# Fitting a nanobody to a bacterial carrier domain

Our target is a carrier domain-containing protein from a Flavobacteriales bacterium. The site is mostly helical, with hydrophobic side chains among polar and acidic ones.

Here is the target: MGIHSNKILIQTEIMTKEDFFNQVEELLELEGELETNADTSIEDILEIDSLGHITLISLIKDSFGVEIKAEDFSQFDTLEDIVSKIGEANFA

And here is our starting nanobody: QVQLVESGGGLVQAGGSLRLSCAASGFITDLYVIHWYRQAPGKEREWVAAIIYNSDITHYADSVKGRFTISRDNAKNTVYLQMNSLKPEDTAVYYCNVKELIRVGHFEDYWGQGTQVTVSS

Predicted starting complex, target first:
């Protein structure tokens, strides 16, 4: 029963991938700077907002219960890679 | 309560070095970025360097790249700014600043009282 305690059992609302991308765009104020979708470059996002790492870490933890460390962002090329790290099953 | 205390400022000749310290404590979260800013007389405060808490990720203003290094000692809750090859234009009050993410969409912003750096020829 506790096998997935940090992911599925914590969440009561499930967001879509598009909802997640919209939250990223809003919280990092990317509107007009970047198109925010599955192909959006993580490096480009993090160049725009020096607080981007901690904002994304907090959003992902609060929304999905998934822990990502700041140094892990070098492993991601696009937002879809972050979606894969979160787990496709955690999206609607 | 967050506390930020800068130290290490002083008078130094051009070409010299100083190391500034910012002792930082009292944060609620592990999600904060520590910055150094500086302000010369009659000028706006300008950003100098940043380090993300508990990581090796650092950023520098172009005017200090290659000369200044920001680093941390988490065991002492202290961030350092090593300033080498100092120039008279580096003369300023240097401030430690922290932006702490309390929850998504909400940052708290903390400032120290500053430490004076004077670079003479």
């Amino acid at each position: 029963m506790g096998i997935h305690s940090n992911k599925i059992l914590i969440q009561t609302e499930i967001m879509t991938k598009e909802d997640f991308f919209n939250q990223v765009e809003e919280l990092l104020e990317l509107e007009g700077e970047l198109e925010t979708n599955a192909d959006t470059s993580i490096e480009d996002i993090l160049e725009i907002d020096s607080l981007g790492h901690i904002t994304l870490i907090s959003l992902i933890k609060d929304s999905f219960g998934v822990e990502i460390k700041a140094e892990d962002f070098s492993q991601f090329d696009t937002l879809e890679d972050i979606v894969s790290k979160i787990g496709e099953a955690n999206f609607a | 309560q967050v506390q930020l205390v800068e130290s290490g400022g002083g008078l130094v000749q051009a070409g010299g070095s100083l190391r500034l310290s910012c002792a930082a404590s009292g944060f609620i979260t592990d999600l904060y970025v520590i910055h150094w800013y500086r302000q010369a007389p009659g000028k706006e405060r300008e950003w100098v360097a940043a380090i993300i808490y508990n990581s090796d990720i650092t950023h520098y203003a172009d005017s200090v790249k290659g000369r200044f290094t920001i680093s941390r000692d988490n065991a002492k809750n202290t961030v350092y700014l090593q300033m080498n090859s100092l120039k008279p234009e580096d003369t300023a009050v240097y401030y430690c600043n922290v932006k702490e993410l309390i929850r998504v969409g909400h940052f708290e912003d903390y400032w120290g009282q500053g430490t004076q750096v004077t670079v003479s020829s």

We number each chain sequentially, without an antibody scheme. All three nanobody binding loops, CDR1 to CDR3, reach the site around target Leu51, His53 and Ile54. Every structure and effect on binding is a computed prediction, not a measurement. Each trial mutates the current lead, initially our starting nanobody.

## Trial 1: L31F and L101Q

We begin with Leu31 in CDR1 and Leu101 in CDR3. Both touch target Ile54, and Leu101 also meets target Ser58. According to the prediction, these mutations make the binder far worse at holding the target. No reliable pose emerges; added bulk or polarity may disturb the hydrophobic packing.

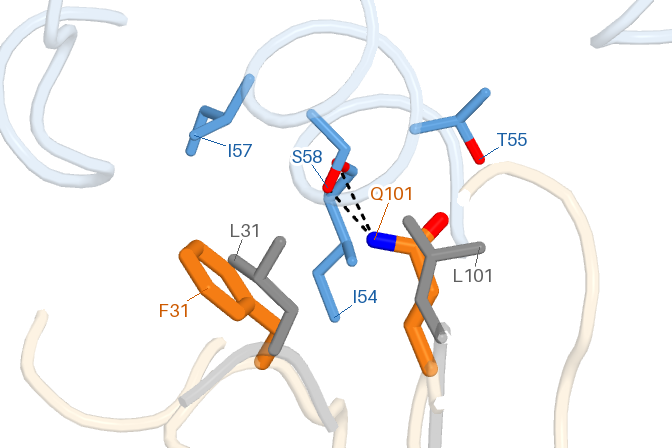
L31F and L101Q near target Ile54 and Ser58, with old side chains gray, new ones orange and target residues blue. Dashes in these pictures mark polar contacts in a single prediction; only those that persist from model to model count as bonds in the text.

## Trial 2: K99G and L101Y

In CDR3, Lys99 rests against target Leu51, and Leu101 against target Ile54 and Ser58. Predicted affinity is far lower, with no clear placement. Glycine may leave a gap, or tyrosine may crowd the helix.

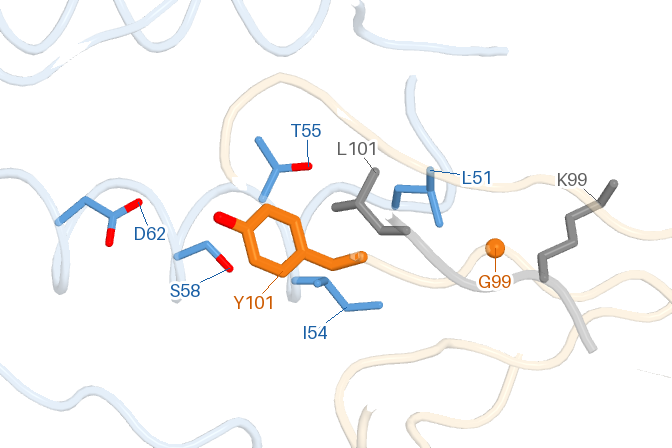
K99G and L101Y near target Leu51, Ile54 and Ser58.

## Trial 3: I28T and Y53G

Neither Ile28 in CDR1 nor Tyr53 in CDR2 steadily touches the target. The modelled interface is plausibly more stable, so both mutations enter the current lead. The new residues make no steady contacts either, leaving the gain unexplained, though glycine might let CDR2 settle more comfortably.

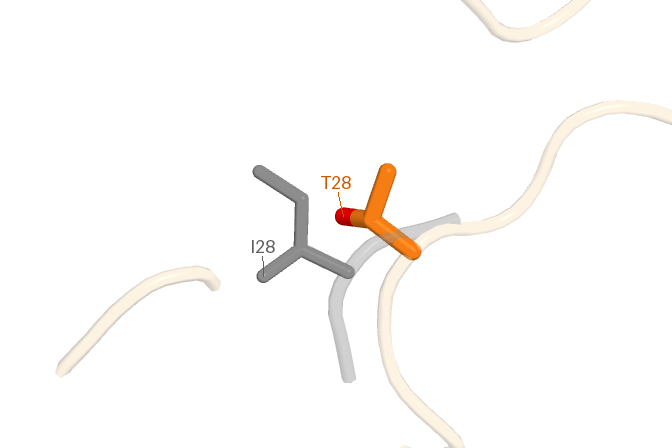
I28T, with no target residue close enough to draw.

## Trial 4: A50G and G105S

Ala50 in CDR2 grazes target Ser50, while Gly105 in CDR3 grazes target Leu27. The predicted complex seems far more loosely bound, its arrangement uncertain. Adding one glycine and removing another could change the loops' preferred shapes.

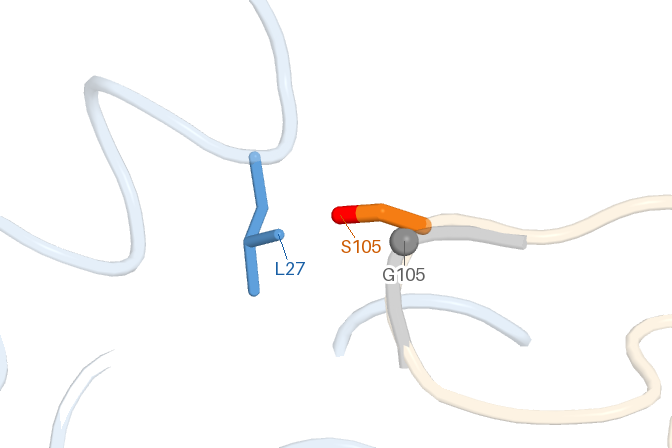
G105S beside target Leu27.

## Trial 5: L31S and I52W

Binder Leu31 now contacts target Ile54, Ile57 and Ser58, and Ile52 in CDR2 meets target His53. This variant is expected to bind much less strongly. It finds no convincing pose, perhaps because serine gives up hydrophobic surface or tryptophan needs too much room.

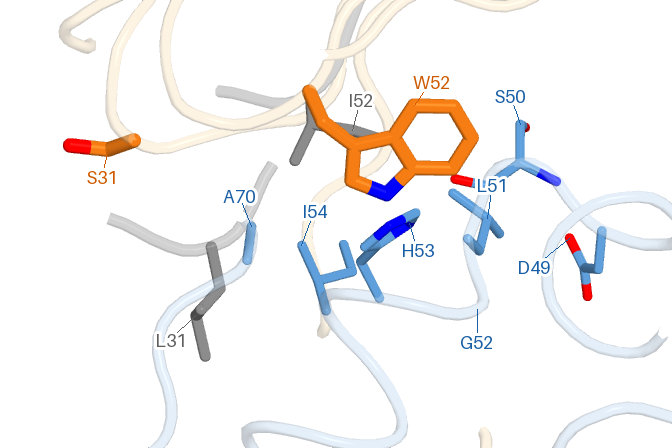
L31S and I52W laid onto the earlier pose, near target His53 and Ile54.

## Trial 6: D56P and L101E

Asp56 in CDR2 has no steady partner; binder Leu101 lies against target Ile54 and Ser58. The modelled binder appears to bind more tightly, and we carry both mutations forward.

Pro56 now touches target Glu71, and removing aspartate may ease repulsion there. Glu101 keeps the contact with target Ile54 and hydrogen-bonds to target Ser58: its carbon stem and polar tip plausibly suit this mixed surface. Elsewhere, binder Ile52 picks up target Ile54 as binder Val33 loses it, and binder Val104 trades target Leu27 for Leu59. We cannot credit either mutation alone.

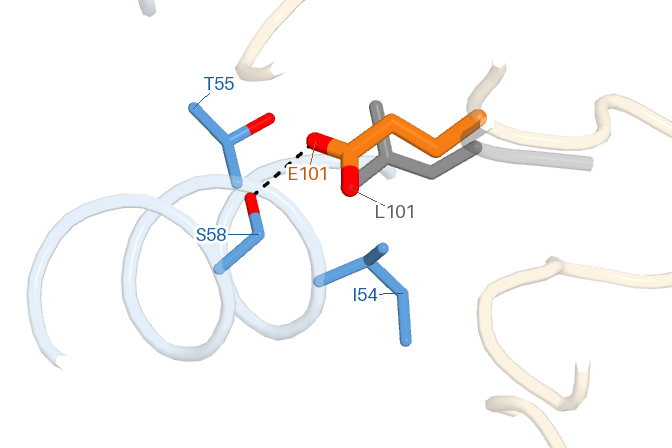
L101E near target Ile54, Thr55 and Ser58.

## Trial 7: S55L and F107M

Ser55 in CDR2 skims target Ala70 and Glu71, while Phe107 in CDR3 covers target Leu51 and Ile54. The prediction gives this variant a much poorer hold and no dependable pose. Flexible methionine may replace the flat ring badly, or leucine may suit the acidic edge poorly.

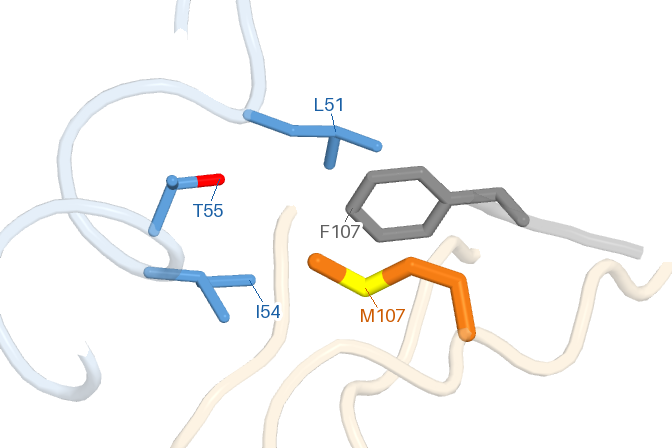
F107M near target Leu51 and Ile54.

## Trial 8: I57S and K99M

Ile57 in CDR2 sits against target His53 and Ala70, and binder Lys99 against target Leu51. Computed affinity falls sharply, and the placement is unresolved. Losing isoleucine's bulk or lysine's charge could be responsible.

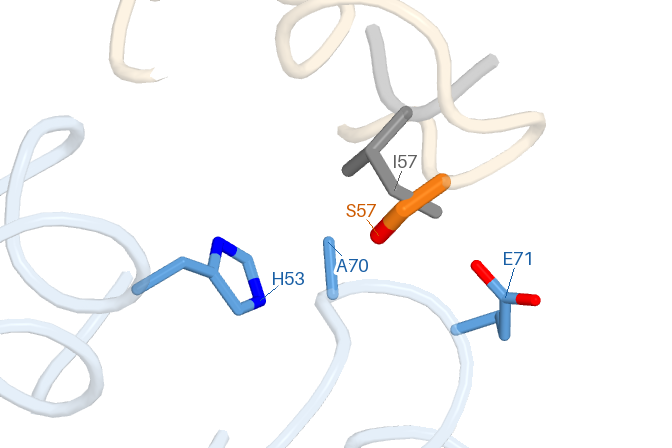
I57S near target His53, Ala70 and Glu71.

## Trial 9: S55L and K99V

Again, binder Ser55 brushes target Ala70 and Glu71, and binder Lys99 meets target Leu51. The computed interface is plausibly far less stable, with no settled geometry. Branched valine lacks lysine's reach, but S55L, shared with trial 7, is also a suspect.

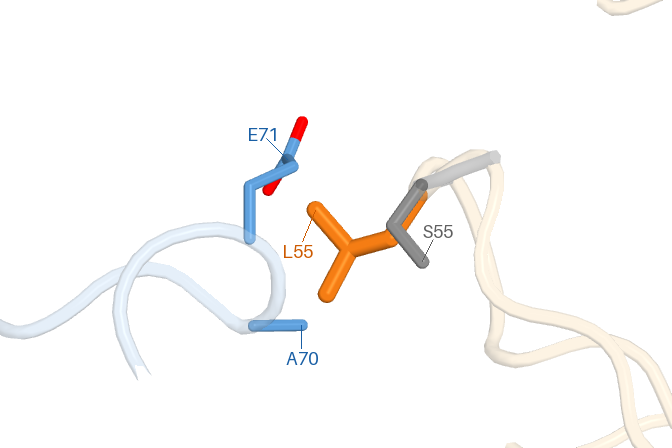
S55L laid onto the earlier pose, beside target Ala70 and Glu71.

## Trial 10: I57F and V104P

Binder Ile57 touches target His53 and Ala70; Val104 in CDR3 nestles against target Ser58, Leu59 and Asp62. The modelled complex seems much looser and lacks a trustworthy pose. Phenylalanine may be too large, or proline may distort CDR3.

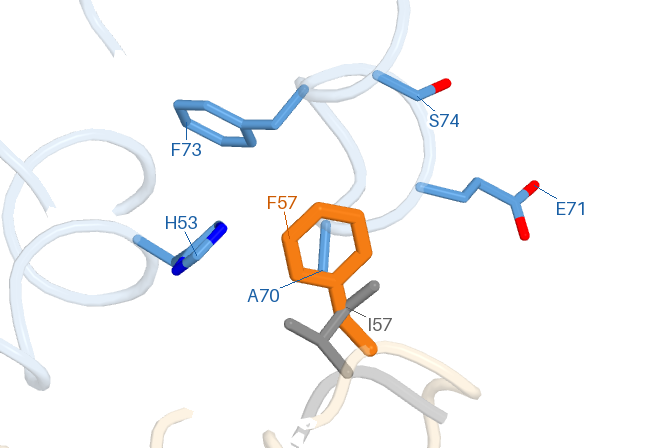
I57F near target His53, Ala70 and Phe73.

## Trial 11: G53Y and E101Q

Binder Gly53 has no steady contact, while binder Glu101 touches target Ile54 and hydrogen-bonds to target Ser58. The variant is predicted to bind far less strongly. Yet Gln101 keeps both interactions, and the restored Tyr53 still has no steady partner. Contacts do not explain this; lost charge or loop flexibility might.

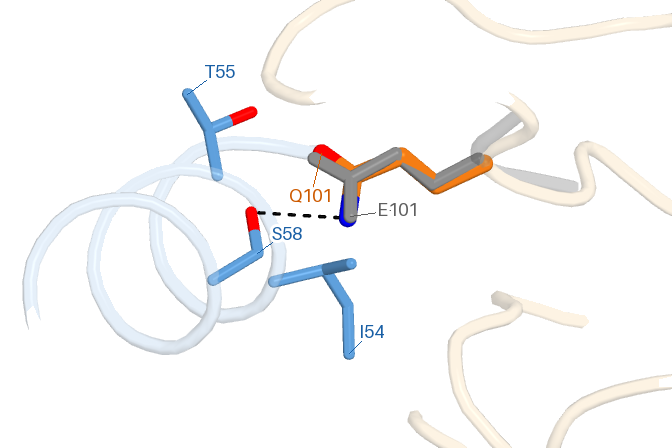
E101Q near target Ile54 and Ser58.

## Trial 12: S55T and P56S

Back in CDR2, Ser55 lightly touches target Ala70 and Glu71, and Pro56 leans on that same glutamate. In the prediction, the binder appears to bind more tightly, so this becomes the current lead.

Thr55 now packs against target Glu71, while Ser56 has no steady contact. Threonine's extra methyl may help it take over the packing as serine relaxes the loop, but we cannot separate their contributions.

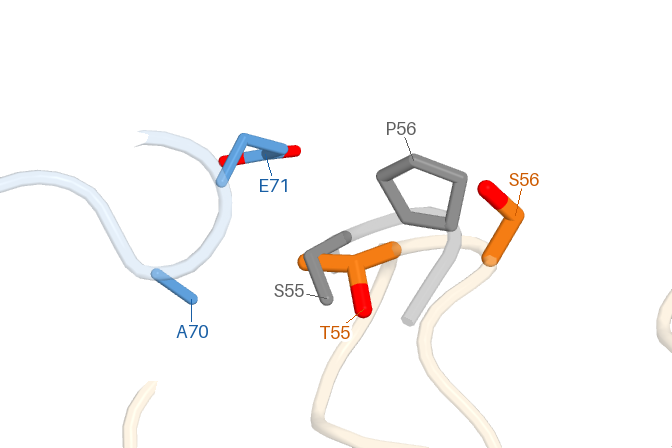
S55T and P56S beside target Ala70 and Glu71.

## Trial 13: I57E and E101K

Binder Ile57 now meets target His53, Ala70 and Glu71; binder Glu101 bridges target Ile54 and Ser58. The predicted hold is far worse, with no reliable placement. A glutamate at 57 could repel target Glu71, and reversing the charge at 101 may also cost.

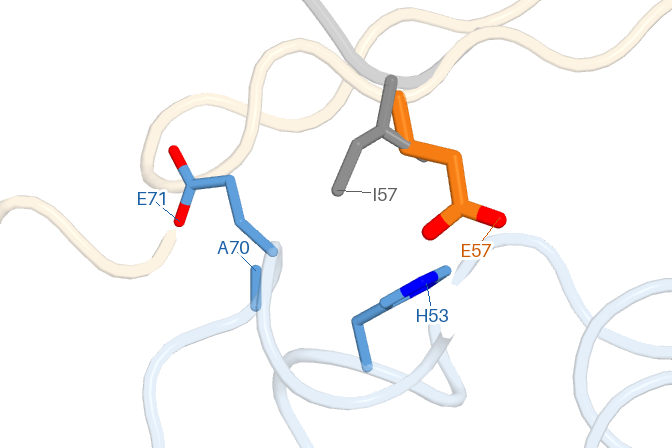
I57E laid onto the earlier pose, near target His53 and Glu71.

## Trial 14: Y32F and G105R

Tyr32 in CDR1 just reaches target Ile54, and binder Gly105 skims target Leu27, Thr55 and Ser58. Expected affinity is much lower, and the pose is uncertain. Arginine may not fit where glycine sits, though tyrosine's lost hydroxyl could matter too.

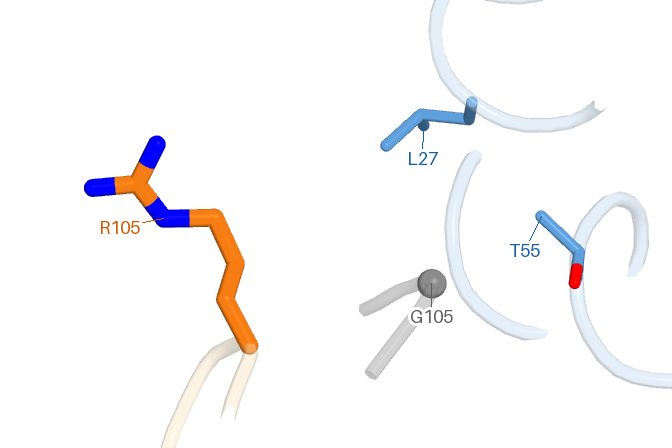
G105R laid onto the earlier pose, beside target Leu27 and Thr55.

## Trial 15: Y32W and V104A

Binder Tyr32 grazes target Ile54, while binder Val104 contacts target Ser58, Leu59 and Asp62. The predicted interface is plausibly much less stable, and poorly defined. Alanine may underfill valine's space, or tryptophan may displace CDR1.

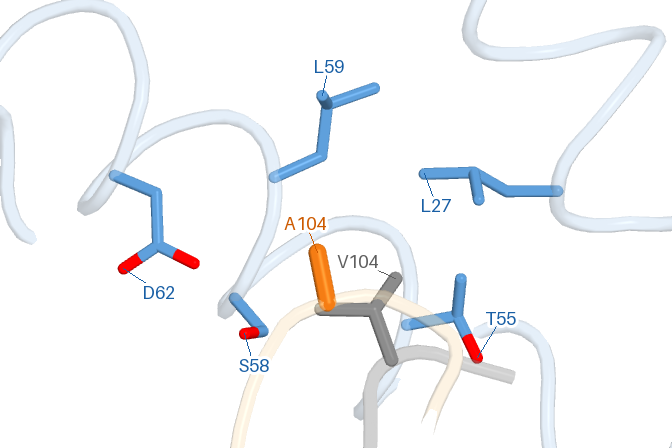
V104A near target Ser58, Leu59 and Asp62.

## Trial 16: E101R and F107Y

Binder Glu101 and Phe107 share target Ile54, and also reach target Ser58 and Leu51, respectively. The computed complex seems far more loosely bound, without a clear pose. Arginine may upset the hydrogen bond to the serine, or tyrosine may push a hydroxyl into hydrophobic packing.

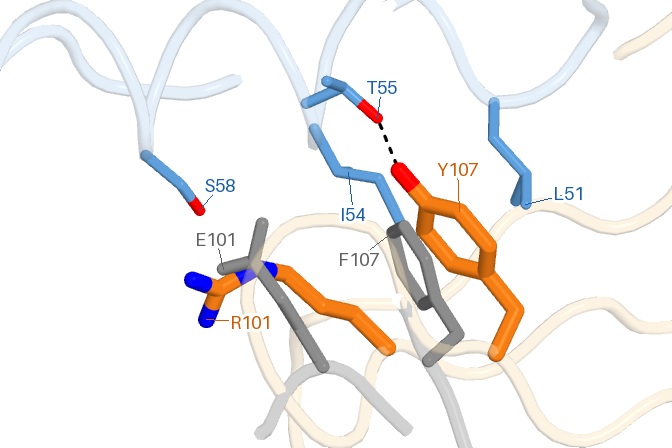
E101R and F107Y near target Leu51, Ile54 and Ser58.

## Trial 17: V33T and V104L

Val33 in CDR1 touches target Leu51; binder Val104 meets target Ser58, Leu59 and Asp62. This variant is predicted to bind less strongly, and it docks differently. Thr33 packs against and hydrogen-bonds to target Asn90, while Leu104 has no steady contact. Extra polarity or length may disfavor the original fit, and a new hydrogen bond need not compensate.

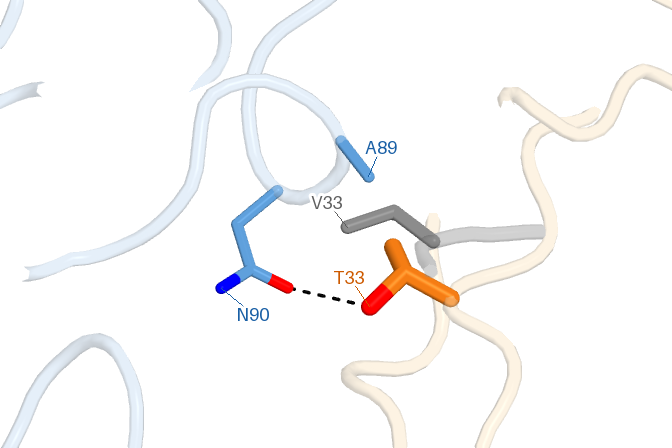
V33T near target Ala89 and Asn90, with the old binder laid onto the new pose.

## Trial 18: V33W and H59M

Binder Val33 rests on target Leu51, and His59 in CDR2 brushes target Leu46, Glu47 and His53. The modelled binder appears to bind far less tightly and cannot be placed reliably. Tryptophan may overcrowd the interface, or histidine's polar ring may be missed.

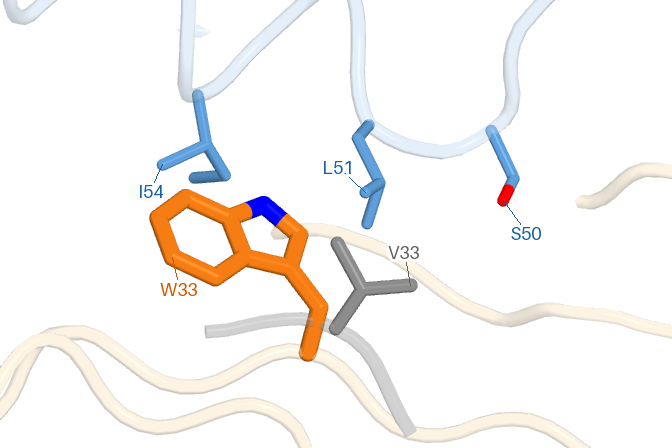
V33W laid onto the earlier pose, near target Ser50, Leu51 and Ile54.

## Trial 19: I57T and F107L

Binder Ile57 contacts target His53, Ala70 and Glu71, and binder Phe107 covers target Leu51 and Ile54. According to the prediction, the hold is far weaker and the arrangement unclear. Both mutations shrink hydrophobic side chains, probably loosening the packing.

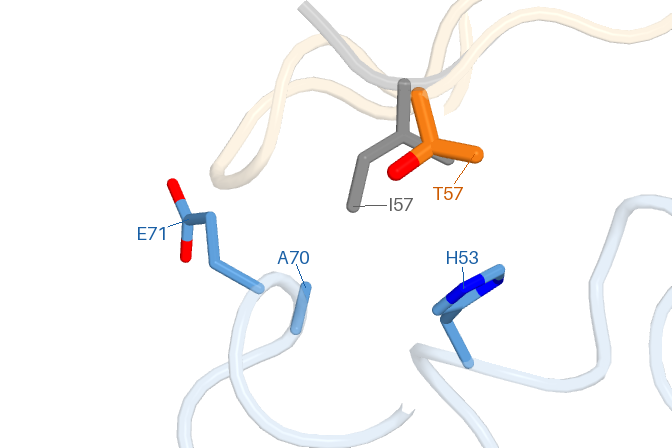
I57T laid onto the earlier pose, near target His53, Ala70 and Glu71.

## The combined mutations: I28T, Y53G, S55T, D56S and L101E

Our best design comes from trial 12 and is predicted to bind far better than the start: QVQLVESGGGLVQAGGSLRLSCAASGFTTDLYVIHWYRQAPGKEREWVAAIIGNTSITHYADSVKGRFTISRDNAKNTVYLQMNSLKPEDTAVYYCNVKEEIRVGHFEDYWGQGTQVTVSS

Its interface is confidently modelled, and includes a hydrogen bond from binder His35 to target Ser50.

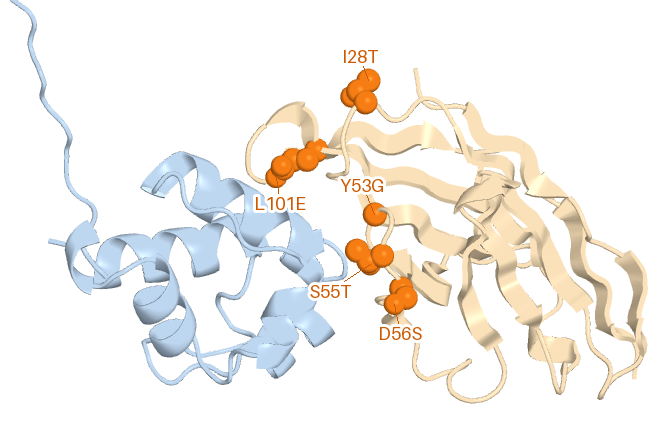
The final complex, target pale blue and binder pale orange, with side chains that differ from the start as orange spheres.

So what does this target want? The predictions favor close packing over target Leu51 and Ile54, supplied by the binder's hydrophobic Leu31, Val33 and Phe107 and its long Lys99. They favor branched hydrophobic side chains nearby: binder Ile52 and Ile57 at target His53, and binder Val104 at target Ser58, Leu59 and Asp62. They also favor binder Glu101 hydrogen-bonding to target Ser58, binder Thr55 against target Glu71, and glycines at binder positions 53 and 105.

They disfavor variants that resize the core side chains or put a positive charge at 101. Because the mutations come in pairs, each of these single-position preferences remains an inference.